# Substitution by substitution: a nanobody against a helix-turn-helix protein

The target was a bacterial helix-turn-helix domain-containing protein: MPANVVTTEDLYFFKEELLQEIKNLFETHGTPKRKWLRSQDVQDLLCISAGTLHNLRDKGILPHSKISGVILYEYEDIVEVIRRNKV

The starting nanobody binder, numbered sequentially along its chain: QVQLQESGGGLVQAGGSLRLSCTTSGLTDLLIAMSWFRQAPGEEREFVGAISWIGGDTDYADSVKGRFTISRDNAKNTFYLQMNSLKTEDTAVYYCAARTLRPDGSLEKVDYWGQGTQVTVSS

Here is the predicted structure of the unmutated complex.
Amino acid sequence: MPANVVTTEDLYFFKEELLQEIKNLFETHGTPKRKWLRSQDVQDLLCISAGTLHNLRDKGILPHSKISGVILYEYEDIVEVIRRNKV
Amino acid sequence: QVQLQESGGGLVQAGGSLRLSCTTSGLTDLLIAMSWFRQAPGEEREFVGAISWIGGDTDYADSVKGRFTISRDNAKNTFYLQMNSLKTEDTAVYYCAARTLRPDGSLEKVDYWGQGTQVTVSS
């Protein structure tokens, strides 16, 4: 059964994604477009628990941004963590 | 060309122990996790356990929790499955698998599989 309700948090996430895309278009002349992930996306991608993701943030290993209560991660930062094998 | 090779399978009595090894070579993708699966005759392939590359998180199927342990030795490109307190129900072909992310900047996951090694637990 698909989700029956769009929450206020869903709208904030959509808004922040849209604003980031618009900002990227205005700021990036010739710069590659950035990809953003939420915590659940990172957990699924790296096959890690929420606790491990929290530790990666706290130790400064995985850069992140907090916008309107939502934590966002840049795709390239995640790739760099994998390449460095820094856990 | 990515290769995963399992070894260490064989015949063991119930209550016994066995350690499986999975050696990787030619892996150029971004490694995310290593996992073990098993398949008994006439059954679907069953998840056994996994270890994440980042963070070392482990996860195990309920049927093996407390008896099986996954570990890694990056210096030897080898992952292990230590199986203790073996039961006849553990009889199966065991496969290792590598979950990777393509190095082309996509979020697309790719899985590589080994050939499998037979484990037989006699009563």
């Amino acid at each position: 059964m698909p989700a029956n309700v769009v929450t206020t948090e869903d709208l904030y996430f959509f808004k922040e994604e849209l604003l980031q895309e618009i900002k990227n278009l205005f700021e990036t002349h010739g710069t590659p477009k950035r990809k953003w992930l939420r915590s659940q996306d990172v957990q699924d991608l790296l096959c890690i628990s929420a606790g491990t993701l929290h530790n990666l943030r706290d130790k400064g290993i995985l850069p992140h941004s907090k916008i309107s209560g939502v934590i966002l991660y840049e795709y390239e930062d995640i790739v760099e963590v994998i390449r460095r094998n820094k856990v | 060309q990515v290769q995963l090779q399992e070894s260490g399978g064989g015949l063991v009595q119930a209550g016994g122990s066995l350690r499986l090894s999975c050696t990787t070579s030619g892996l150029t993708d971004l490694l995310i996790a290593m996992s073990w699966f098993r398949q008994a005759p006439g059954e679907e392939r069953e998840f056994v356990g996994a270890i994440s590359w980042i963070g070392g998180d482990t996860d195990y199927a309920d049927s093996v929790k407390g008896r099986f342990t996954i570990s890694r030795d990056n210096a030897k490109n080898t992952f292990y499955l230590q199986m203790n307190s073996l039961k006849t129900e553990d009889t199966a072909v065991y496969y290792c698998a590598a979950r990777t992310l393509r190095p082309d900047g996509s979020l697309e996951k790719v899985d590589y599989w080994g050939q499998g090694t037979q484990v037989t637990v006699s009563s």

Every structure and effect described here came from computer prediction, with nothing measured.

## CDR2 and CDR1 around the target's C47 loop

The first trial combined D57T, G105P and S106T. In CDR2, D57 packed against target I48 and T52 and hydrogen-bonded to S49 and T52. In CDR3, G105 grazed target K35 and Y75, and the S106 backbone bonded to Y75. Together, the substitutions were predicted to disfavor binding. No reliable pose emerged, perhaps because threonine lacks aspartate's carboxylate or proline constrained CDR3.

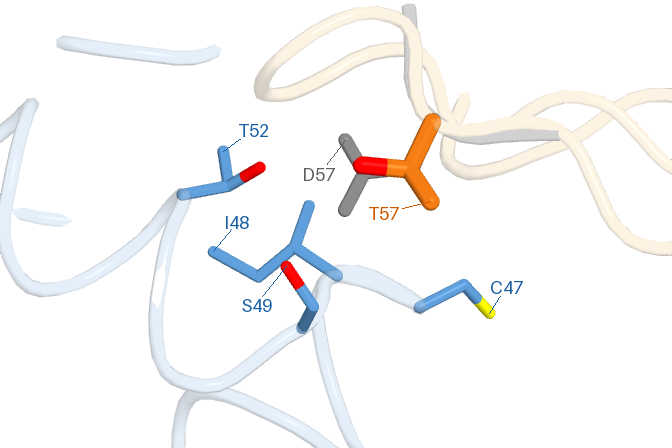
D57T overlaid on the earlier pose, with the old side chain gray, the new one orange, and target C47, I48, S49 and T52 blue. Only one of the repeated predictions is pictured each time, with dashes for its possible hydrogen bonds; only those that persist from model to model count as bonds in the text.

Next came T28I and I32T in CDR1. T28 had no steady partner, while I32 rested on target L46 and I82. The variant gained predicted affinity and became the incumbent. I28 stayed out of contact, T32 lay against target L45 and L46, and binder D29 formed a salt bridge with target R83. The smaller threonine may have let CDR1 settle differently.

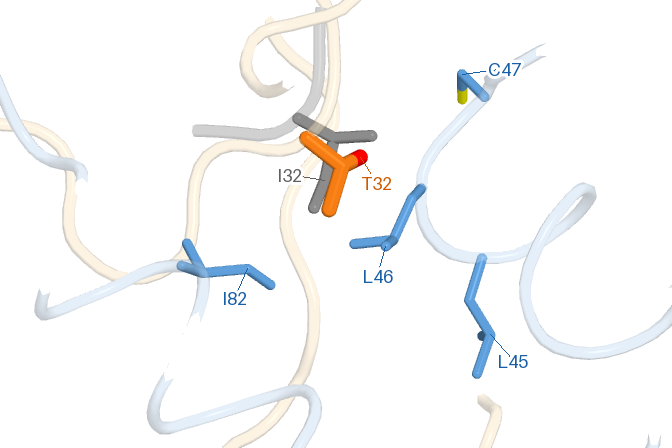
I32T beside target L45, L46, C47 and I82.

Trial 3 paired T32I, undoing the threonine on target L45 and L46, with D57E, lengthening the acid at target S49 and T52. Predicted affinity went down. E57 kept the hydrogen bonds, but I32 only brushed its neighbors and binder A33 left target C47, suggesting looser packing in this setting.

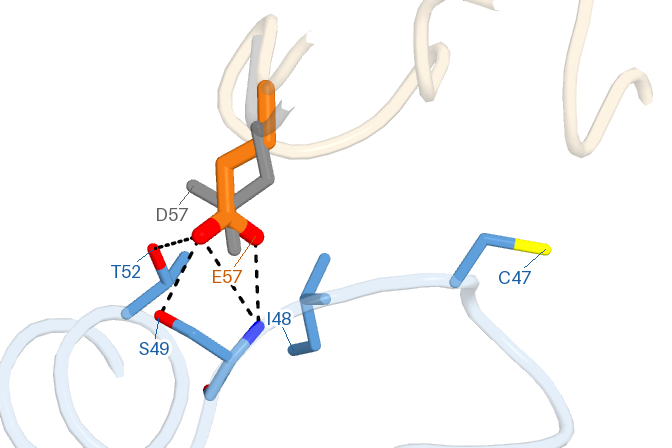
D57E beside target I48, S49 and T52.

D29Y, L30E and D57W replaced the salt bridge to target R83, a leucine on target V79, I82 and R83, and the acid at target S49. By the model's reckoning, this was a far weaker binder than the incumbent. It had no convincing pose. Losing both aspartates and putting charge on a greasy patch could each have contributed.

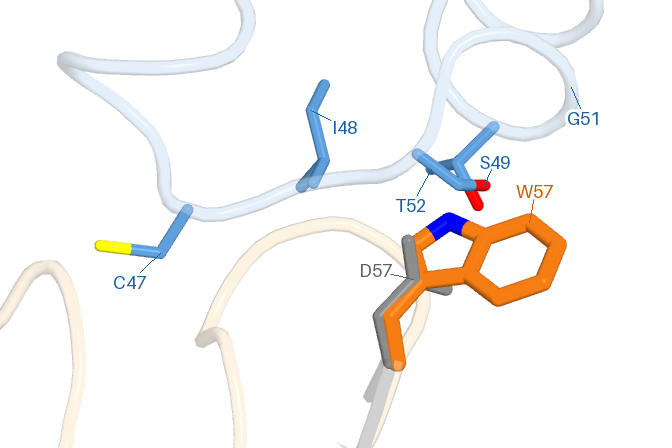
D57W overlaid on the earlier pose, near target S49 and T52.

S52R enlarged a CDR2 serine that sat against target C47. The variant was expected to bind far less avidly than the incumbent. The model could not place it confidently, so the surrounding residues may not have accommodated arginine in this background.

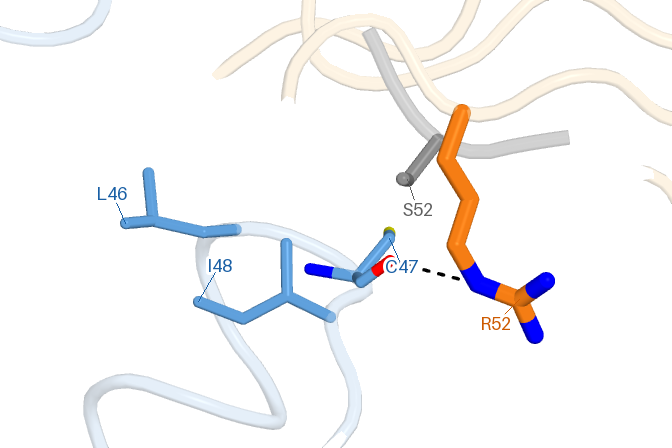
S52R near target L46, C47 and I48.

## The edges of the interface

G55L and G105N added side chains where glycines skimmed target T52 and target K35 and Y75, respectively. Carrying both, the binder was predicted to attach less firmly. L55 reached target T52 and L56, and N105 made backbone-mediated hydrogen bonds with target K33 and K35. However, binder D57 lost target I48 and binder L107 lost target L45, so the new contacts may have displaced more useful ones.

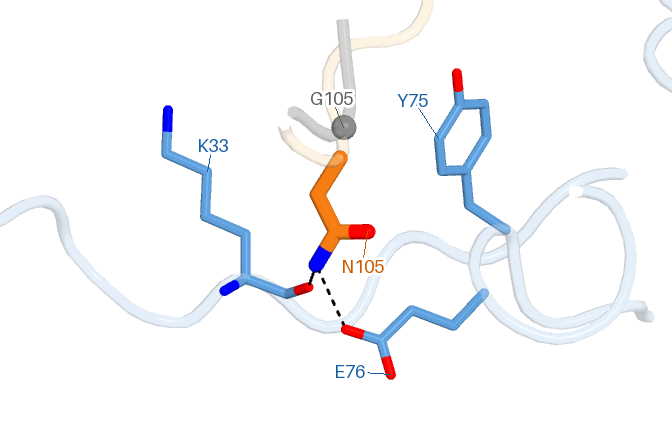
G105N beside target K33, Y75 and E76.

W53S trimmed a tryptophan lying on target K86, while G105F enlarged the same CDR3 glycine. As a pair, they appeared neutral for predicted binding, and the incumbent stayed. F105 covered target K35, L37, L45 and Y75, but S53 made little contact and binder L107 lost target K35 and L37. Gains and losses plausibly canceled.

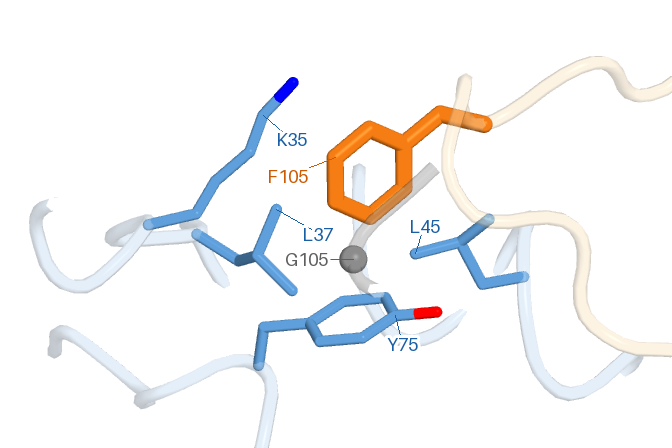
G105F near target K35, L37, L45 and Y75, with the old binder overlaid on the new pose.

D29E and D57Y altered the aspartates facing target R83 and target S49 and T52. The variant lost predicted affinity. No dependable pose formed. Glutamate preserves charge, which made the bulky, neutral tyrosine the likelier culprit, though neither was tested alone.

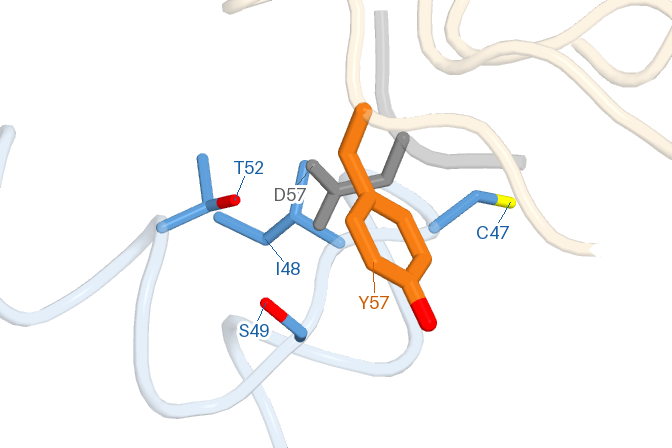
D57Y near target I48, S49 and T52.

## The target's hydrophobic face

L31K changed a CDR1 leucine that only grazed target I82. Predicted affinity fell sharply. The pose became uncertain, which so slight a contact hardly explains. Leucine may have supported the loop's shape, or charge may have been unwelcome beside this nonpolar surface.

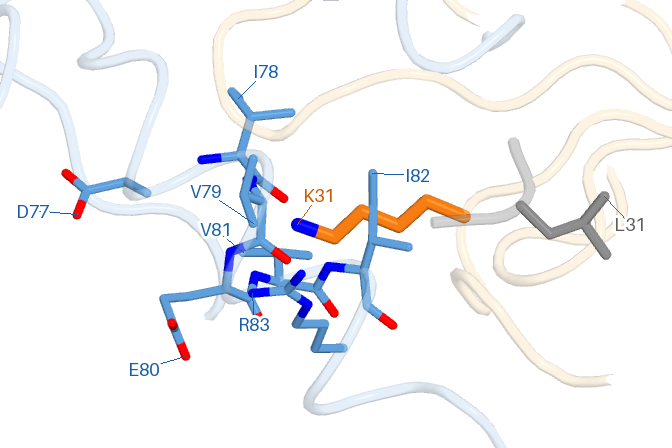
L31K overlaid on the earlier pose, near target V79, I82 and R83.

Trial 10 combined S52R, I54Q and R99P. S52 lay on target C47, R99 brushed it, and I54 packed against target L56 and N85. The model judged this a much weaker binder. It gave no trustworthy pose. S52R alone had done likewise, so the other two could not be assessed.

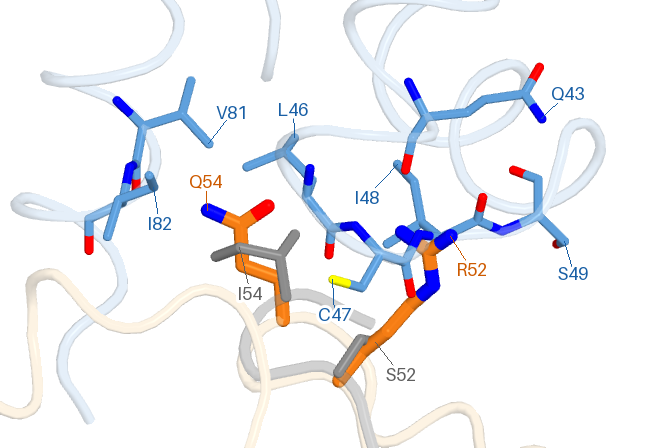
I54Q and S52R overlaid on the earlier pose, near target C47, I48 and V81.

A33T and L101Y enlarged residues resting on target C47 and I82, respectively. This binder was expected to bind less avidly than the incumbent. Its placement was unresolved, possibly because added bulk and hydroxyl groups suited these nonpolar contacts poorly.

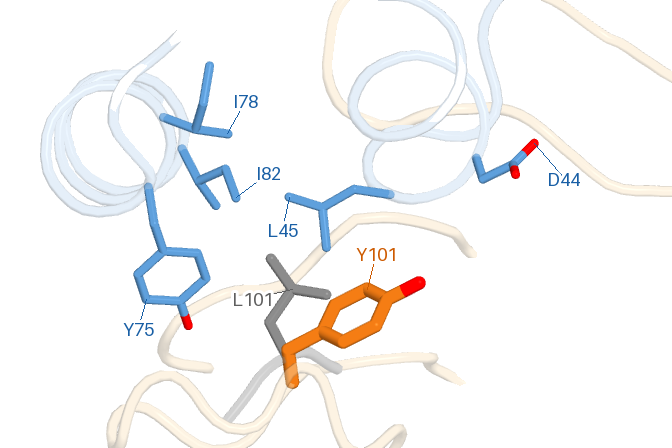
L101Y near target L45, Y75 and I82.

## The base of CDR3 and the C47 loop

D111K reversed a charge in CDR3 that had no steady target partner. Carrying it, the binder was predicted to attach more firmly, and it became the incumbent. K111 also stayed out of contact, but binder W53 gained packing and a backbone hydrogen bond with target N85. The effect was presumably indirect.

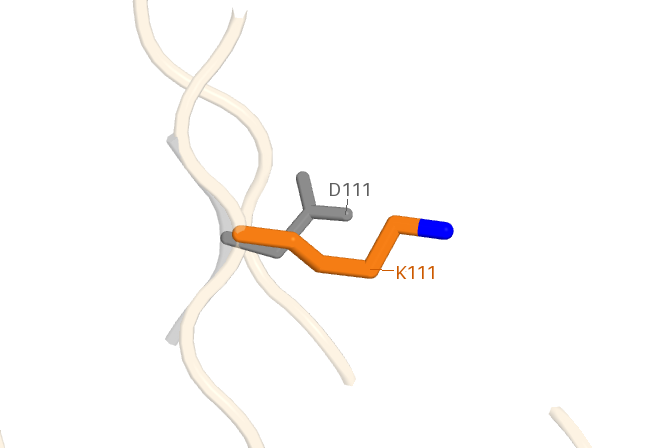
D111K, with the old binder overlaid on the new pose and no target residue close enough to draw.

Trial 13 brought together T32I, S52R and D57E, at positions touching target L45 and L46, C47, and the I48, S49 and T52 cluster, respectively. Jointly they appeared to favor binding in the model, and all were carried forward. I32 packed on target L46 and C47, R52 hydrogen-bonded to the C47 backbone, and E57 held S49 and T52. Binder I54 also gained target I48.

These substitutions had fared poorly in smaller sets. Perhaps the longer acid balanced the nearby arginine, although D111K was now present too and may have mattered.

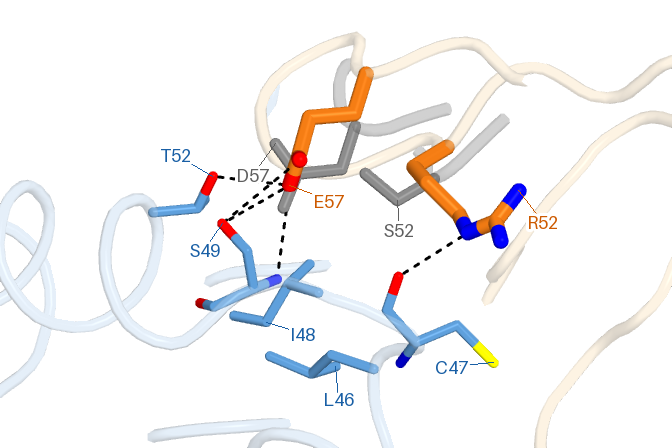
D57E and S52R beside target C47, S49 and T52.

## CDR3 along target L45 and Y75

L101D and K109P replaced two residues packed against target L45, with K109 also hydrogen-bonding to the D44 and L45 backbone. The variant lost a great deal of predicted affinity. No credible pose remained. Aspartate is costly to bury against leucine, and proline cannot donate lysine's hydrogen bonds, so either could have been responsible.

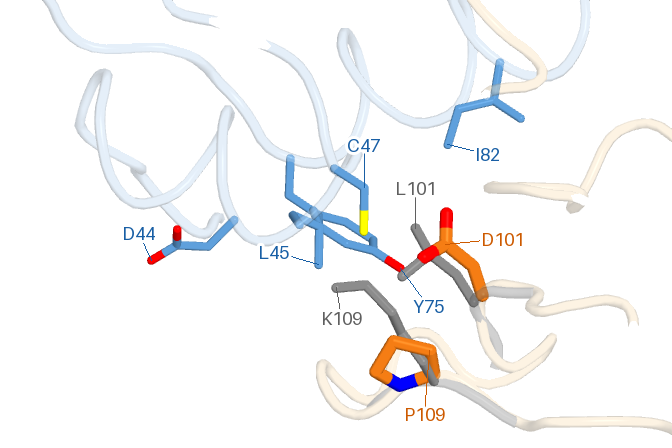
L101D and K109P overlaid on the earlier pose, near target D44, L45 and Y75.

L31F enlarged the leucine grazing target I82, and L107V shortened one packed on target L37, L45 and Y75. Predicted affinity dropped. F31 still made little contact, V107 exchanged target L37 for K35, and binder K109 lost its bond to target L45. Valine may have filled this patch less well.

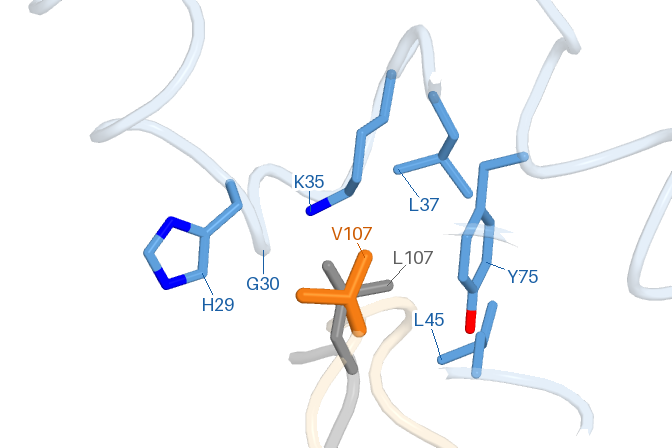
L107V beside target K35, L37, L45 and Y75.

I54N, R102Y and L107W came next. I54 nestled among target I48, L56, V81 and N85, R102 skimmed target Y75, and L107 occupied the patch just described. By the model's estimate, this was a far weaker binder. It lacked a believable pose, consistent with lost hydrophobic packing at 54 or crowding in CDR3.

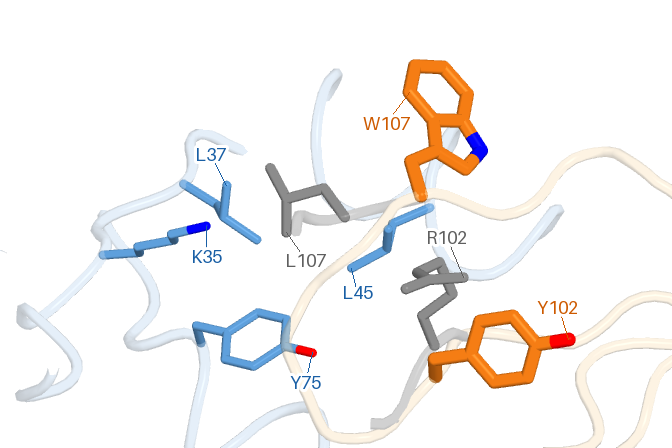
L107W and R102Y overlaid on the earlier pose, near target L37, L45 and Y75.

## Across CDR2 and CDR3

R52Q, I54E and L107F changed the arginine bonded to target C47 and those same two hydrophobic residues. The variant was expected to bind much less avidly than the incumbent. Its pose was again undetermined. Placing an acid among the target's I48, L56 and V81 was a plausible cause, though not an isolated one.

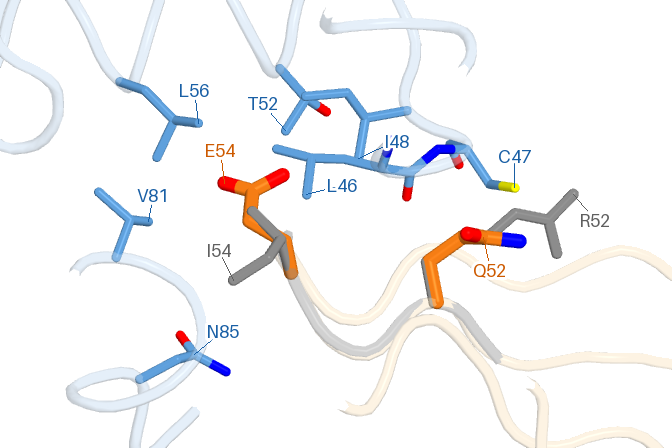
I54E and R52Q overlaid on the earlier pose, near target C47, I48, L56 and V81.

T100V swapped a hydroxyl for a methyl at a CDR3 position without steady target contact. With it, the binder was predicted to hold on more firmly, and the substitution was kept. V100 gained no partner and a few contacts elsewhere disappeared, so the contacts did not explain the improvement.

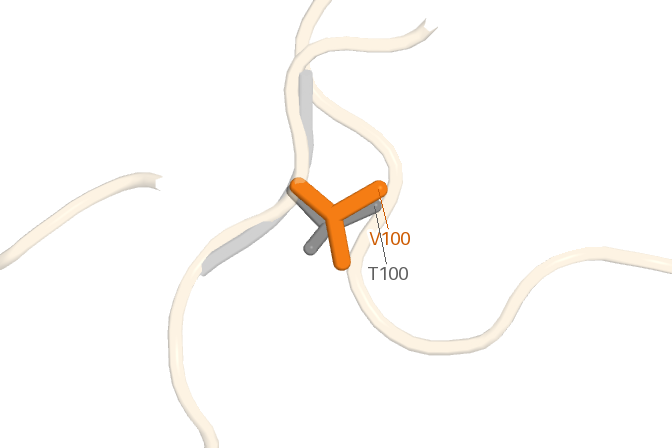
T100V, with no target residue close enough to draw.

## What this target wants

The best design carried T28I, S52R, D57E, T100V and D111K, with isoleucine restored at 32. It was predicted to bind far better than the start, with moderate confidence in its interface.

Its sequence: QVQLQESGGGLVQAGGSLRLSCTTSGLIDLLIAMSWFRQAPGEEREFVGAIRWIGGETDYADSVKGRFTISRDNAKNTFYLQMNSLKTEDTAVYYCAARVLRPDGSLEKVKYWGQGTQVTVSS

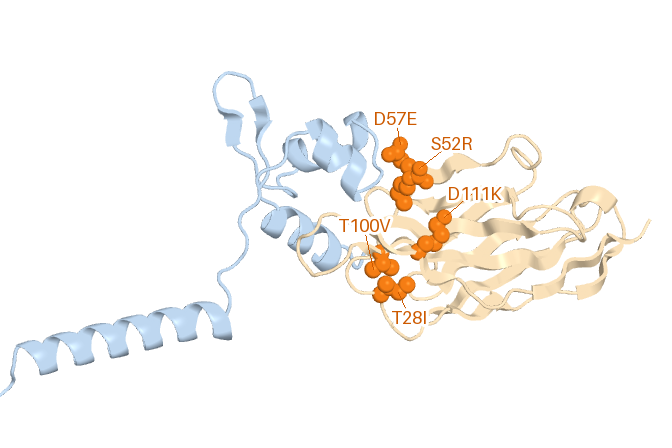
The final complex, with the target pale blue, the binder pale orange and side chains differing from the start as orange spheres.

The predictions favored aliphatic side chains on the target's hydrophobic patches: binder L30 on target I82, I32 on L46 and C47, I54 among I48, L56 and V81, and L101 and L107 on L45 and Y75. Threonine also served at 32 in an earlier background.

Around that core, they favored an acid at binder 57 for target S49 and T52, D29 for target R83, and K109 for the target's D44 and L45 backbone. Binder R52 suited the target's C47 backbone, but only in the company of I32, E57 and K111. Away from direct contact, V100 and K111 each helped.

The predictions argued against lysine at binder 31 and, less certainly because the substitutions came in groups, against polar residues at 54, non-acidic residues at 57, replacing the leucines at 30, 101 or 107, and prolines in CDR3.